# Side-chain replacements in a minibinder for cyclic pyranopterin monophosphate synthase

The target was cyclic pyranopterin monophosphate synthase.

Target sequence: MVDVSGKPSTAREAVARGHIAFTPDALRQVRGGGLKKGDPFETARLAGIMAVKHTAALIPLCHPLPISHADVRITPASDGYDIEARVRTTASTGVEMEALTAVSVAALTVYDMVKAIDKGMVIGEIRLIEKTGGKSGPWKRSR

Starting binder sequence: GLSFYAKNTHIFSDISSFDKARKAIKKYIKKFEKYEKEHPEKVEKDDTRFYLKLQEWLKELENF

All structures and effects on binding were computed predictions, not measurements.

## 1. F50→T

The first candidate carried F50→T in helix 3 of the binder, where phenylalanine rested against target T43. Introducing threonine was predicted to lower binding, so the starting sequence remained the working design. T50 made no steady target contact, and binder Y5 lost its contacts with target K37, D39 and M113. Threonine was probably too short to fill the ring's place.

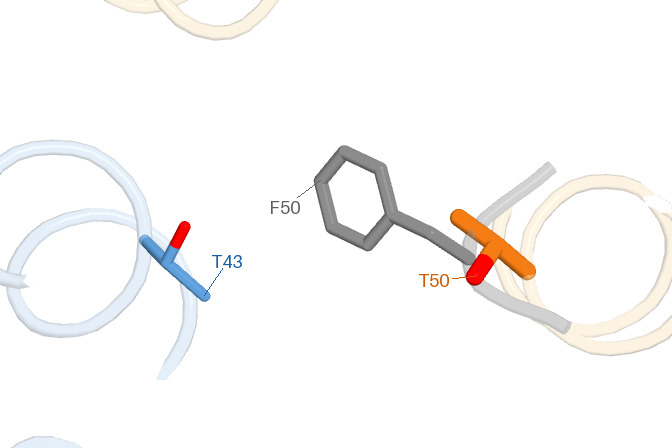
F50→T beside target T43, with the old side chain in gray, the new one in orange and the target residue in blue. Here and below, any dashes link polar atoms that lie close in one sampled model; only those that persist from model to model count as bonds in the text.

## 2. F18→D

F18→D replaced a helix 2 ring that lay against target I49, K53, I67 and A70. By prediction, it left the binder holding the target less tightly, and it was set aside. D18 formed a salt bridge with target K53 but lost the ring's other partners. The charge pair apparently did not repay the loss of nonpolar packing.

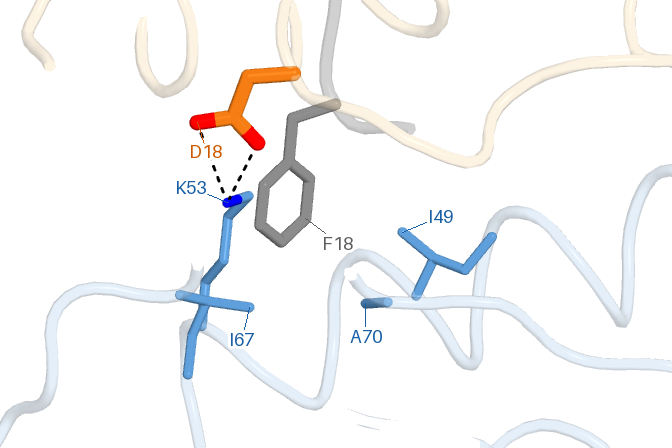
F18→D with target I49, K53, I67 and A70.

## 3. F64→D

F64→D changed the binder's last residue, which leaned on target K53. This replacement strengthened the modelled interaction and entered the working design. D64 made a salt bridge with the same lysine. At a chain end, where a carboxylate can usually stay hydrated, pairing with the lysine's charge probably offered more than laying a ring against it.

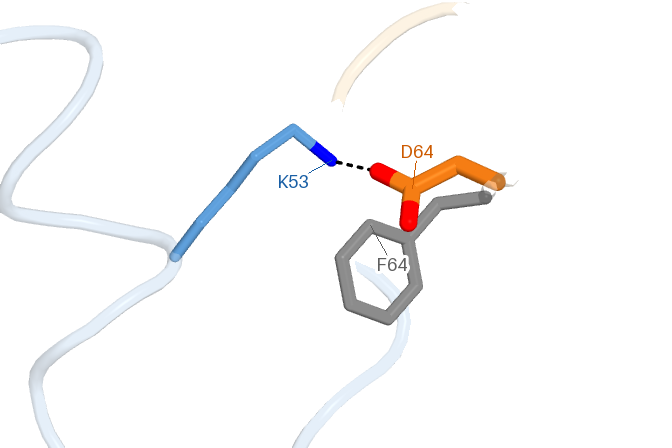
F64→D beside target K53.

## 4. T9→R and F18→Q

This candidate combined T9→R in helix 1 with F18→Q. T9 had only grazed target D39 and E42, while F18 covered target I49, K53, I67 and A70. Introducing the pair was predicted to lower binding greatly, and neither was kept.

R9 formed a salt bridge with target E42, touched P40 and hydrogen-bonded to the D39 backbone. Q18 hydrogen-bonded to target K53 and the I67 backbone, and the contacts of binder Y5 were rearranged. Losing the ring was a plausible cause, although the two effects could not be separated.

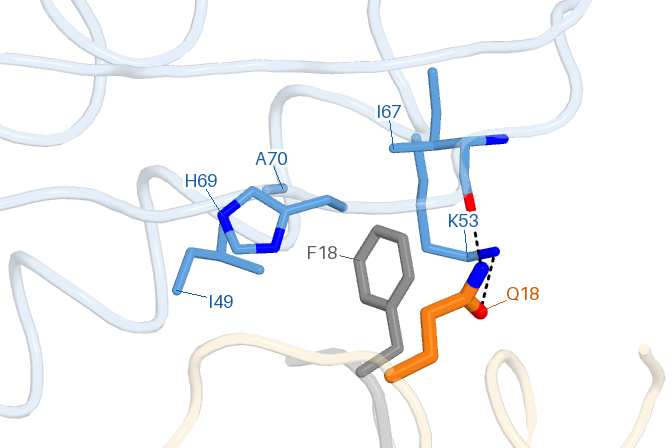
F18→Q with target I49, K53, I67, H69 and A70.

## 5. L61→Y

L61→Y enlarged a helix 3 side chain that sat against target M50 and K53. The candidate was expected to bind far less tightly, so leucine stayed. Y61 touched target K53 and H54 and hydrogen-bonded to the histidine, but no longer met M50. Binder F50 also lost target T43. The larger ring probably could not settle where leucine had fitted.

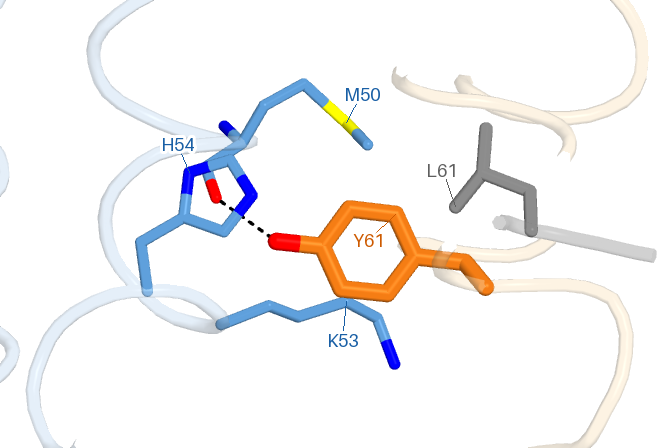
L61→Y with target M50, K53 and H54.

## 6. F12→R

F12→R put a charge in helix 1, where phenylalanine had contacted target L46. The computed effect was a much weaker interaction, and the replacement was dropped. R12 found no steady partner, the binder shifted on the target, and its Y5 lost target T43 and M113. This suggested that nonpolar contact with target L46 helped seat the whole helix.

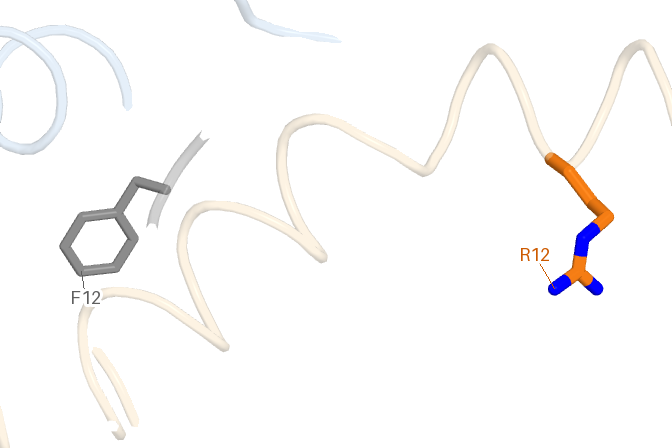
F12→R, with the old binder laid onto the new pose.

## 7. I15→V

I15→V shortened a binder loop residue that nestled against target R45, L46 and I49. Introducing valine was predicted to leave binding about the same, and the working design kept isoleucine. V15 reached the same target residues, so a smaller branched, nonpolar side chain seemed sufficient.

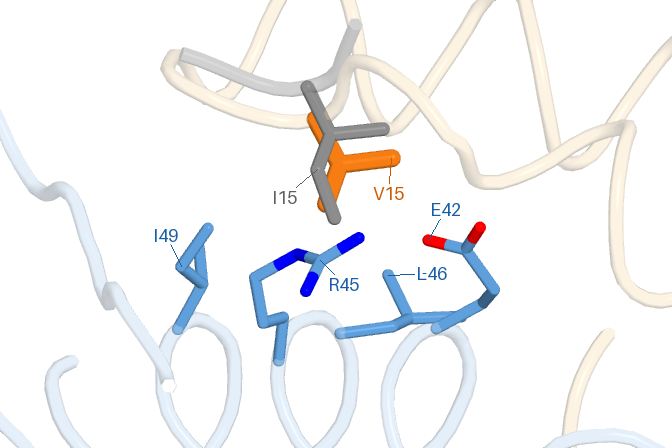
I15→V with target E42, R45, L46 and I49.

## 8. L61→R

L61→R exchanged the leucine lying on target M50 and K53 for a long, positive side chain. In the model, it left the binder holding far less tightly, and it was not retained. R61 only brushed target K53, while binder I25 lost target L46 and binder Y5 lost target M113. Arginine probably suited neither the nonpolar methionine nor the like-charged lysine.

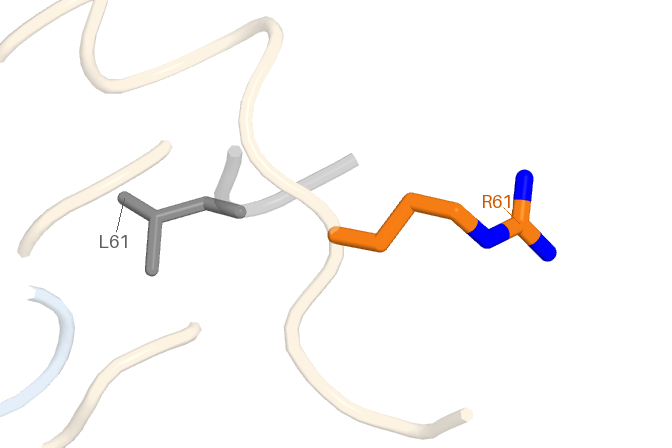
L61→R, with the old binder superimposed on the new pose.

## 9. I15→E

I15→E placed an acid in the binder loop, where isoleucine met target R45, L46 and I49. This replacement greatly weakened the predicted interaction and was discarded. Despite the nearby arginine, E15 made no stable target contact, and the binder moved. Together with the valine result, this suggested that the site needed nonpolar character more than an exact size.

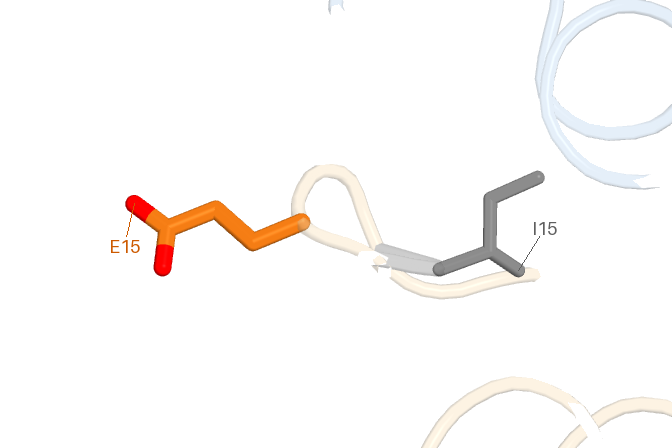
I15→E, with the old binder overlaid on the new pose.

## 10. F18→E

F18→E substituted glutamate for the helix 2 ring that covered target I49, K53, I67 and A70. Introducing it was predicted to lower binding sharply, so phenylalanine stayed. Like aspartate, E18 made only a salt bridge with target K53, and lost packing was again the likely cost. The contacts did not explain why this drop was larger.

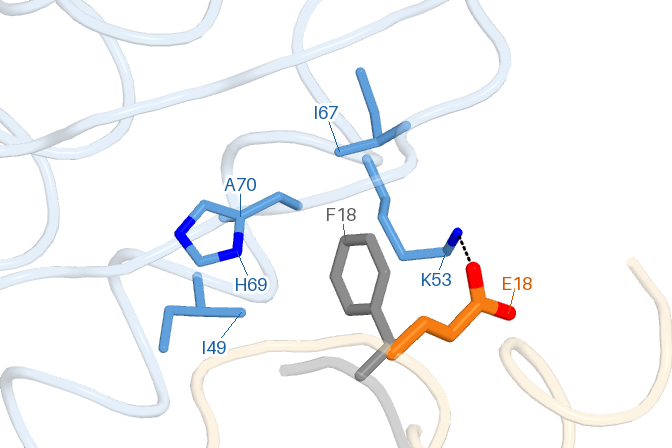
F18→E with target I49, K53, I67, H69 and A70.

## 11. S13→Y and W57→L

This candidate paired S13→Y in the loop with W57→L in helix 3. S13 had scarcely reached target E42 and R45, whereas W57 lay across target L46, A47 and M50. The pair was expected to leave binding far weaker, and neither replacement was carried forward.

The binder could not be placed on the target with confidence, so no new contacts could be assigned. Removing tryptophan's broad nonpolar face may have been responsible, but the added tyrosine could also have interfered.

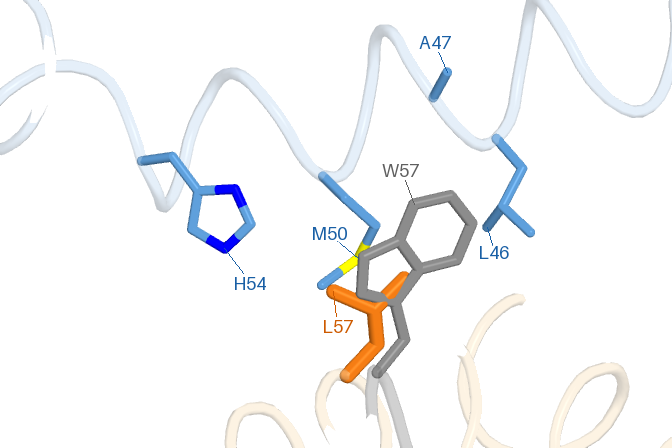
W57→L with target L46, A47, M50 and H54.

## 12. L61→I

L61→I changed the shape, but not the size, of the binder side chain touching target M50 and K53. The modelled interaction weakened, and leucine was retained. I61 kept target M50 but lost K53. Of the residues tried here, only leucine rested against both, which probably accounted for its advantage.

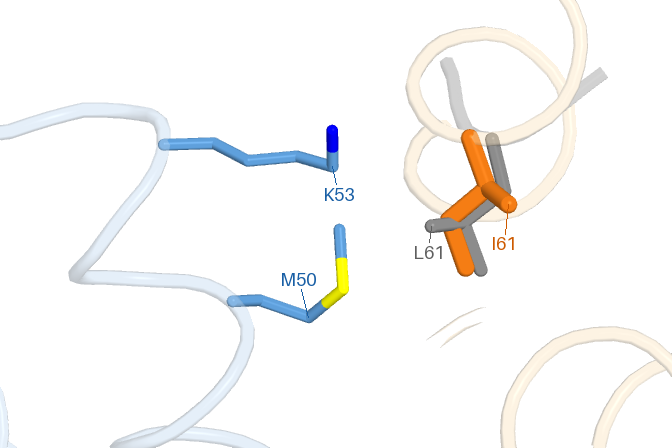
L61→I with target M50 and K53.

## 13. S13→Q

S13→Q lengthened a binder loop residue that only skimmed target E42 and R45. Introducing glutamine was predicted to leave binding essentially intact, and serine remained in the working design. Q13 hydrogen-bonded to target R45 through its backbone, so the longer side chain appeared to add little of its own.

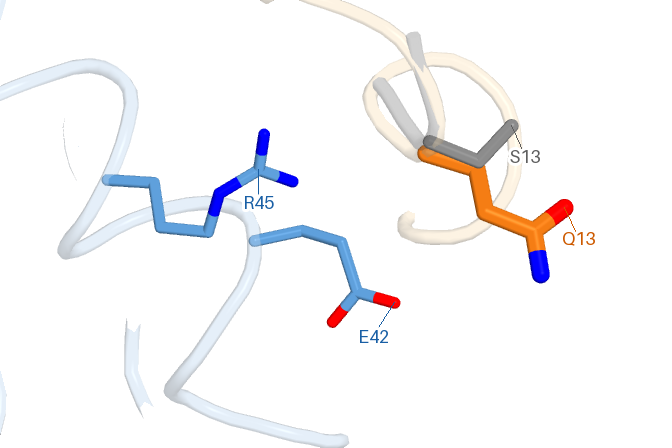
S13→Q near target E42 and R45.

## 14. F18→L

F18→L put a smaller nonpolar residue in place of the ring contacting target I49, K53, I67 and A70. By prediction, this candidate bound less tightly, and it was set aside. L18 held on to target K53 and I67 but missed I49 and A70. Nonpolar character alone seemed insufficient without the breadth of the ring.

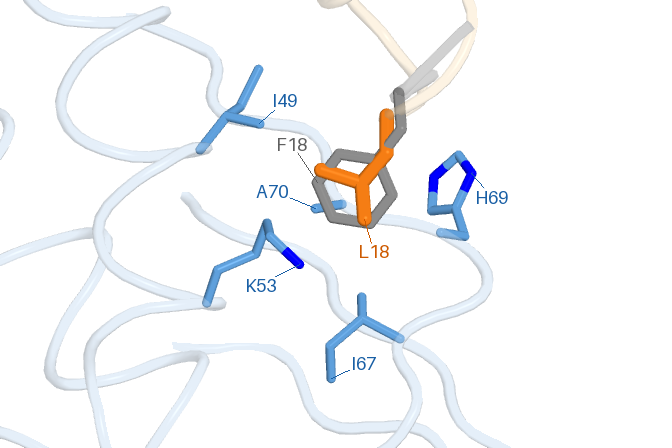
F18→L with target I49, K53, I67, H69 and A70.

## 15. E60→Y

E60→Y replaced a helix 3 glutamate that touched target H54 and hydrogen-bonded to it. The computed effect was a weaker interaction, so glutamate stayed. Y60 lay against target K53 and H54, but its hydrogen bond went to the K53 backbone. The carboxylate's bond to histidine was probably worth more than the added packing.

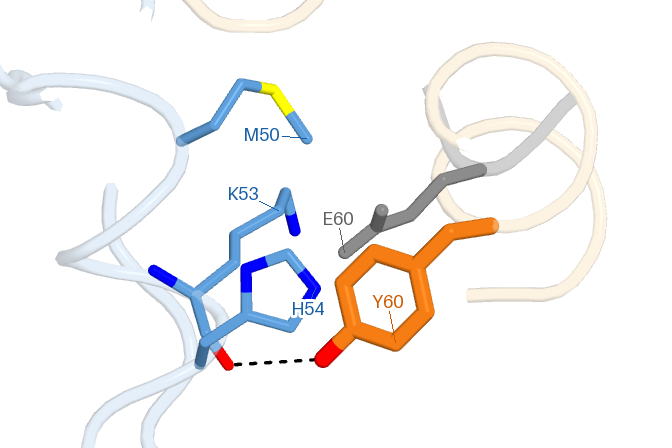
E60→Y with target M50, K53 and H54.

## 16. S16→N

S16→N altered a binder loop residue that lightly touched the target strand at H69, A70 and D71. Introducing asparagine was predicted to raise binding, and it joined D64 in the working design.

N16 rested against target H69 and D71 and made a backbone-to-backbone hydrogen bond with A70. The backbones of binder F12 and I15 gained hydrogen bonds to target R45, although I15 stopped packing against it, and binder F18 traded target A70 for V52. Asparagine probably helped the loop settle against the strand.

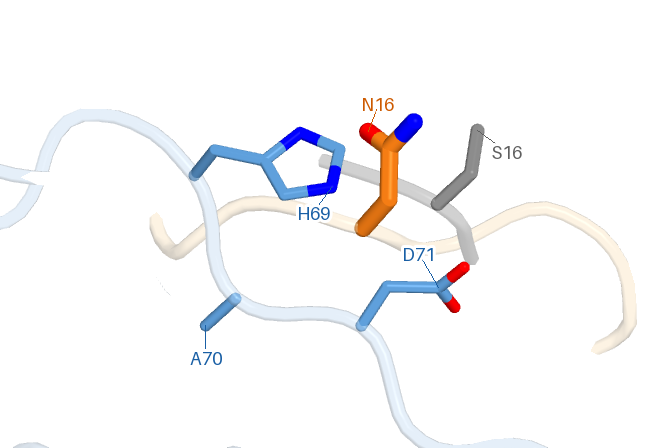
S16→N with target H69, A70 and D71.

## 17. Y5→M and D46→W

This candidate combined Y5→M in helix 1 with D46→W in helix 3. Y5 had contacted target T43 and M113, with a hydrogen bond to T43, and binder D46 had formed a salt bridge with target K37. Together, the replacements strengthened the predicted interaction, and both were kept.

M5 preserved tyrosine's packing without its hydrogen bond, while W46 lay against target K36 and K37. Binder S3 gained a hydrogen bond to the target K36 backbone, the binder S13 backbone bonded to target R45, and binder W57 reached target H54. Tryptophan may have gained by covering the lysines' hydrocarbon stems, and flexible methionine may have eased the fit, but neither was tested alone.

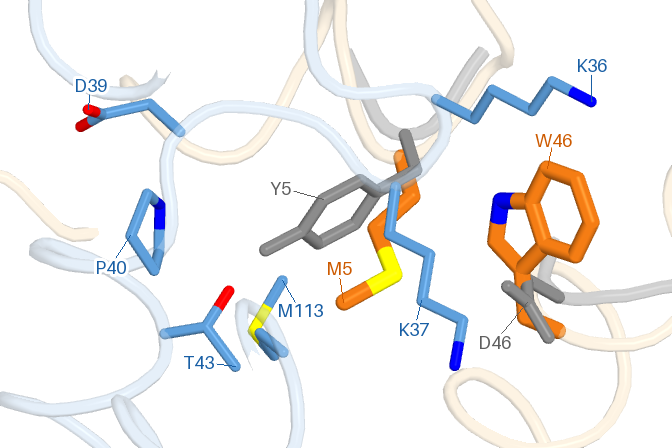
Y5→M and D46→W with target K36, K37, D39, P40, T43 and M113.

## The resulting design and the target's preferences

The best design overall carried Y5→M, S16→N, D46→W and F64→D. It was predicted to bind far better than the starting binder, and its interface was modelled with confidence.

Final binder sequence: GLSFMAKNTHIFSDINSFDKARKAIKKYIKKFEKYEKEHPEKVEKWDTRFYLKLQEWLKELEND

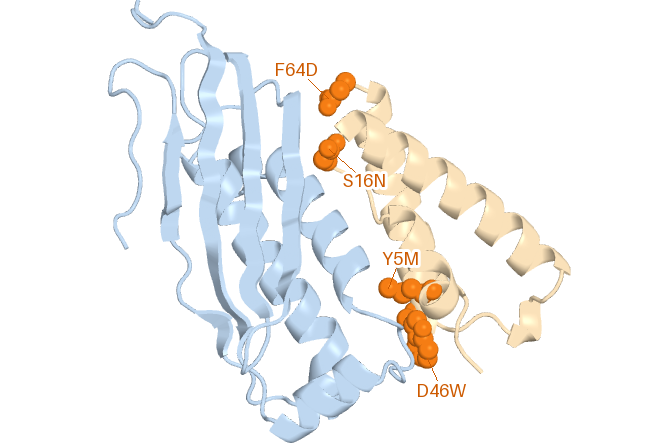
The final complex, with the target in pale blue, the binder in pale orange and side chains that differ from the start as orange spheres.

The predictions favored a nonpolar core against the target helix bearing T43, L46, I49 and M50. On the binder, this meant phenylalanine at 12, 18 and 50, isoleucine or valine at 15, and leucine at 61. Tryptophan at 57 probably belonged to this core too, although it was replaced only as part of a pair.

Around the core, the models preferred binder asparagine at 16 beside the target strand, glutamate at 60 for target H54, and aspartate at 64 for target K53. Binder M5 and W46 were favored together, while position 13 accepted serine or glutamine.

The predictions disfavored charges at binder positions 12, 15, 18 and 61, the smaller side chains tried at 18 and 50, and a change of shape at 61. A salt bridge to target K53 was favored from the binder's chain end, but not from position 18, where it came at the cost of core packing.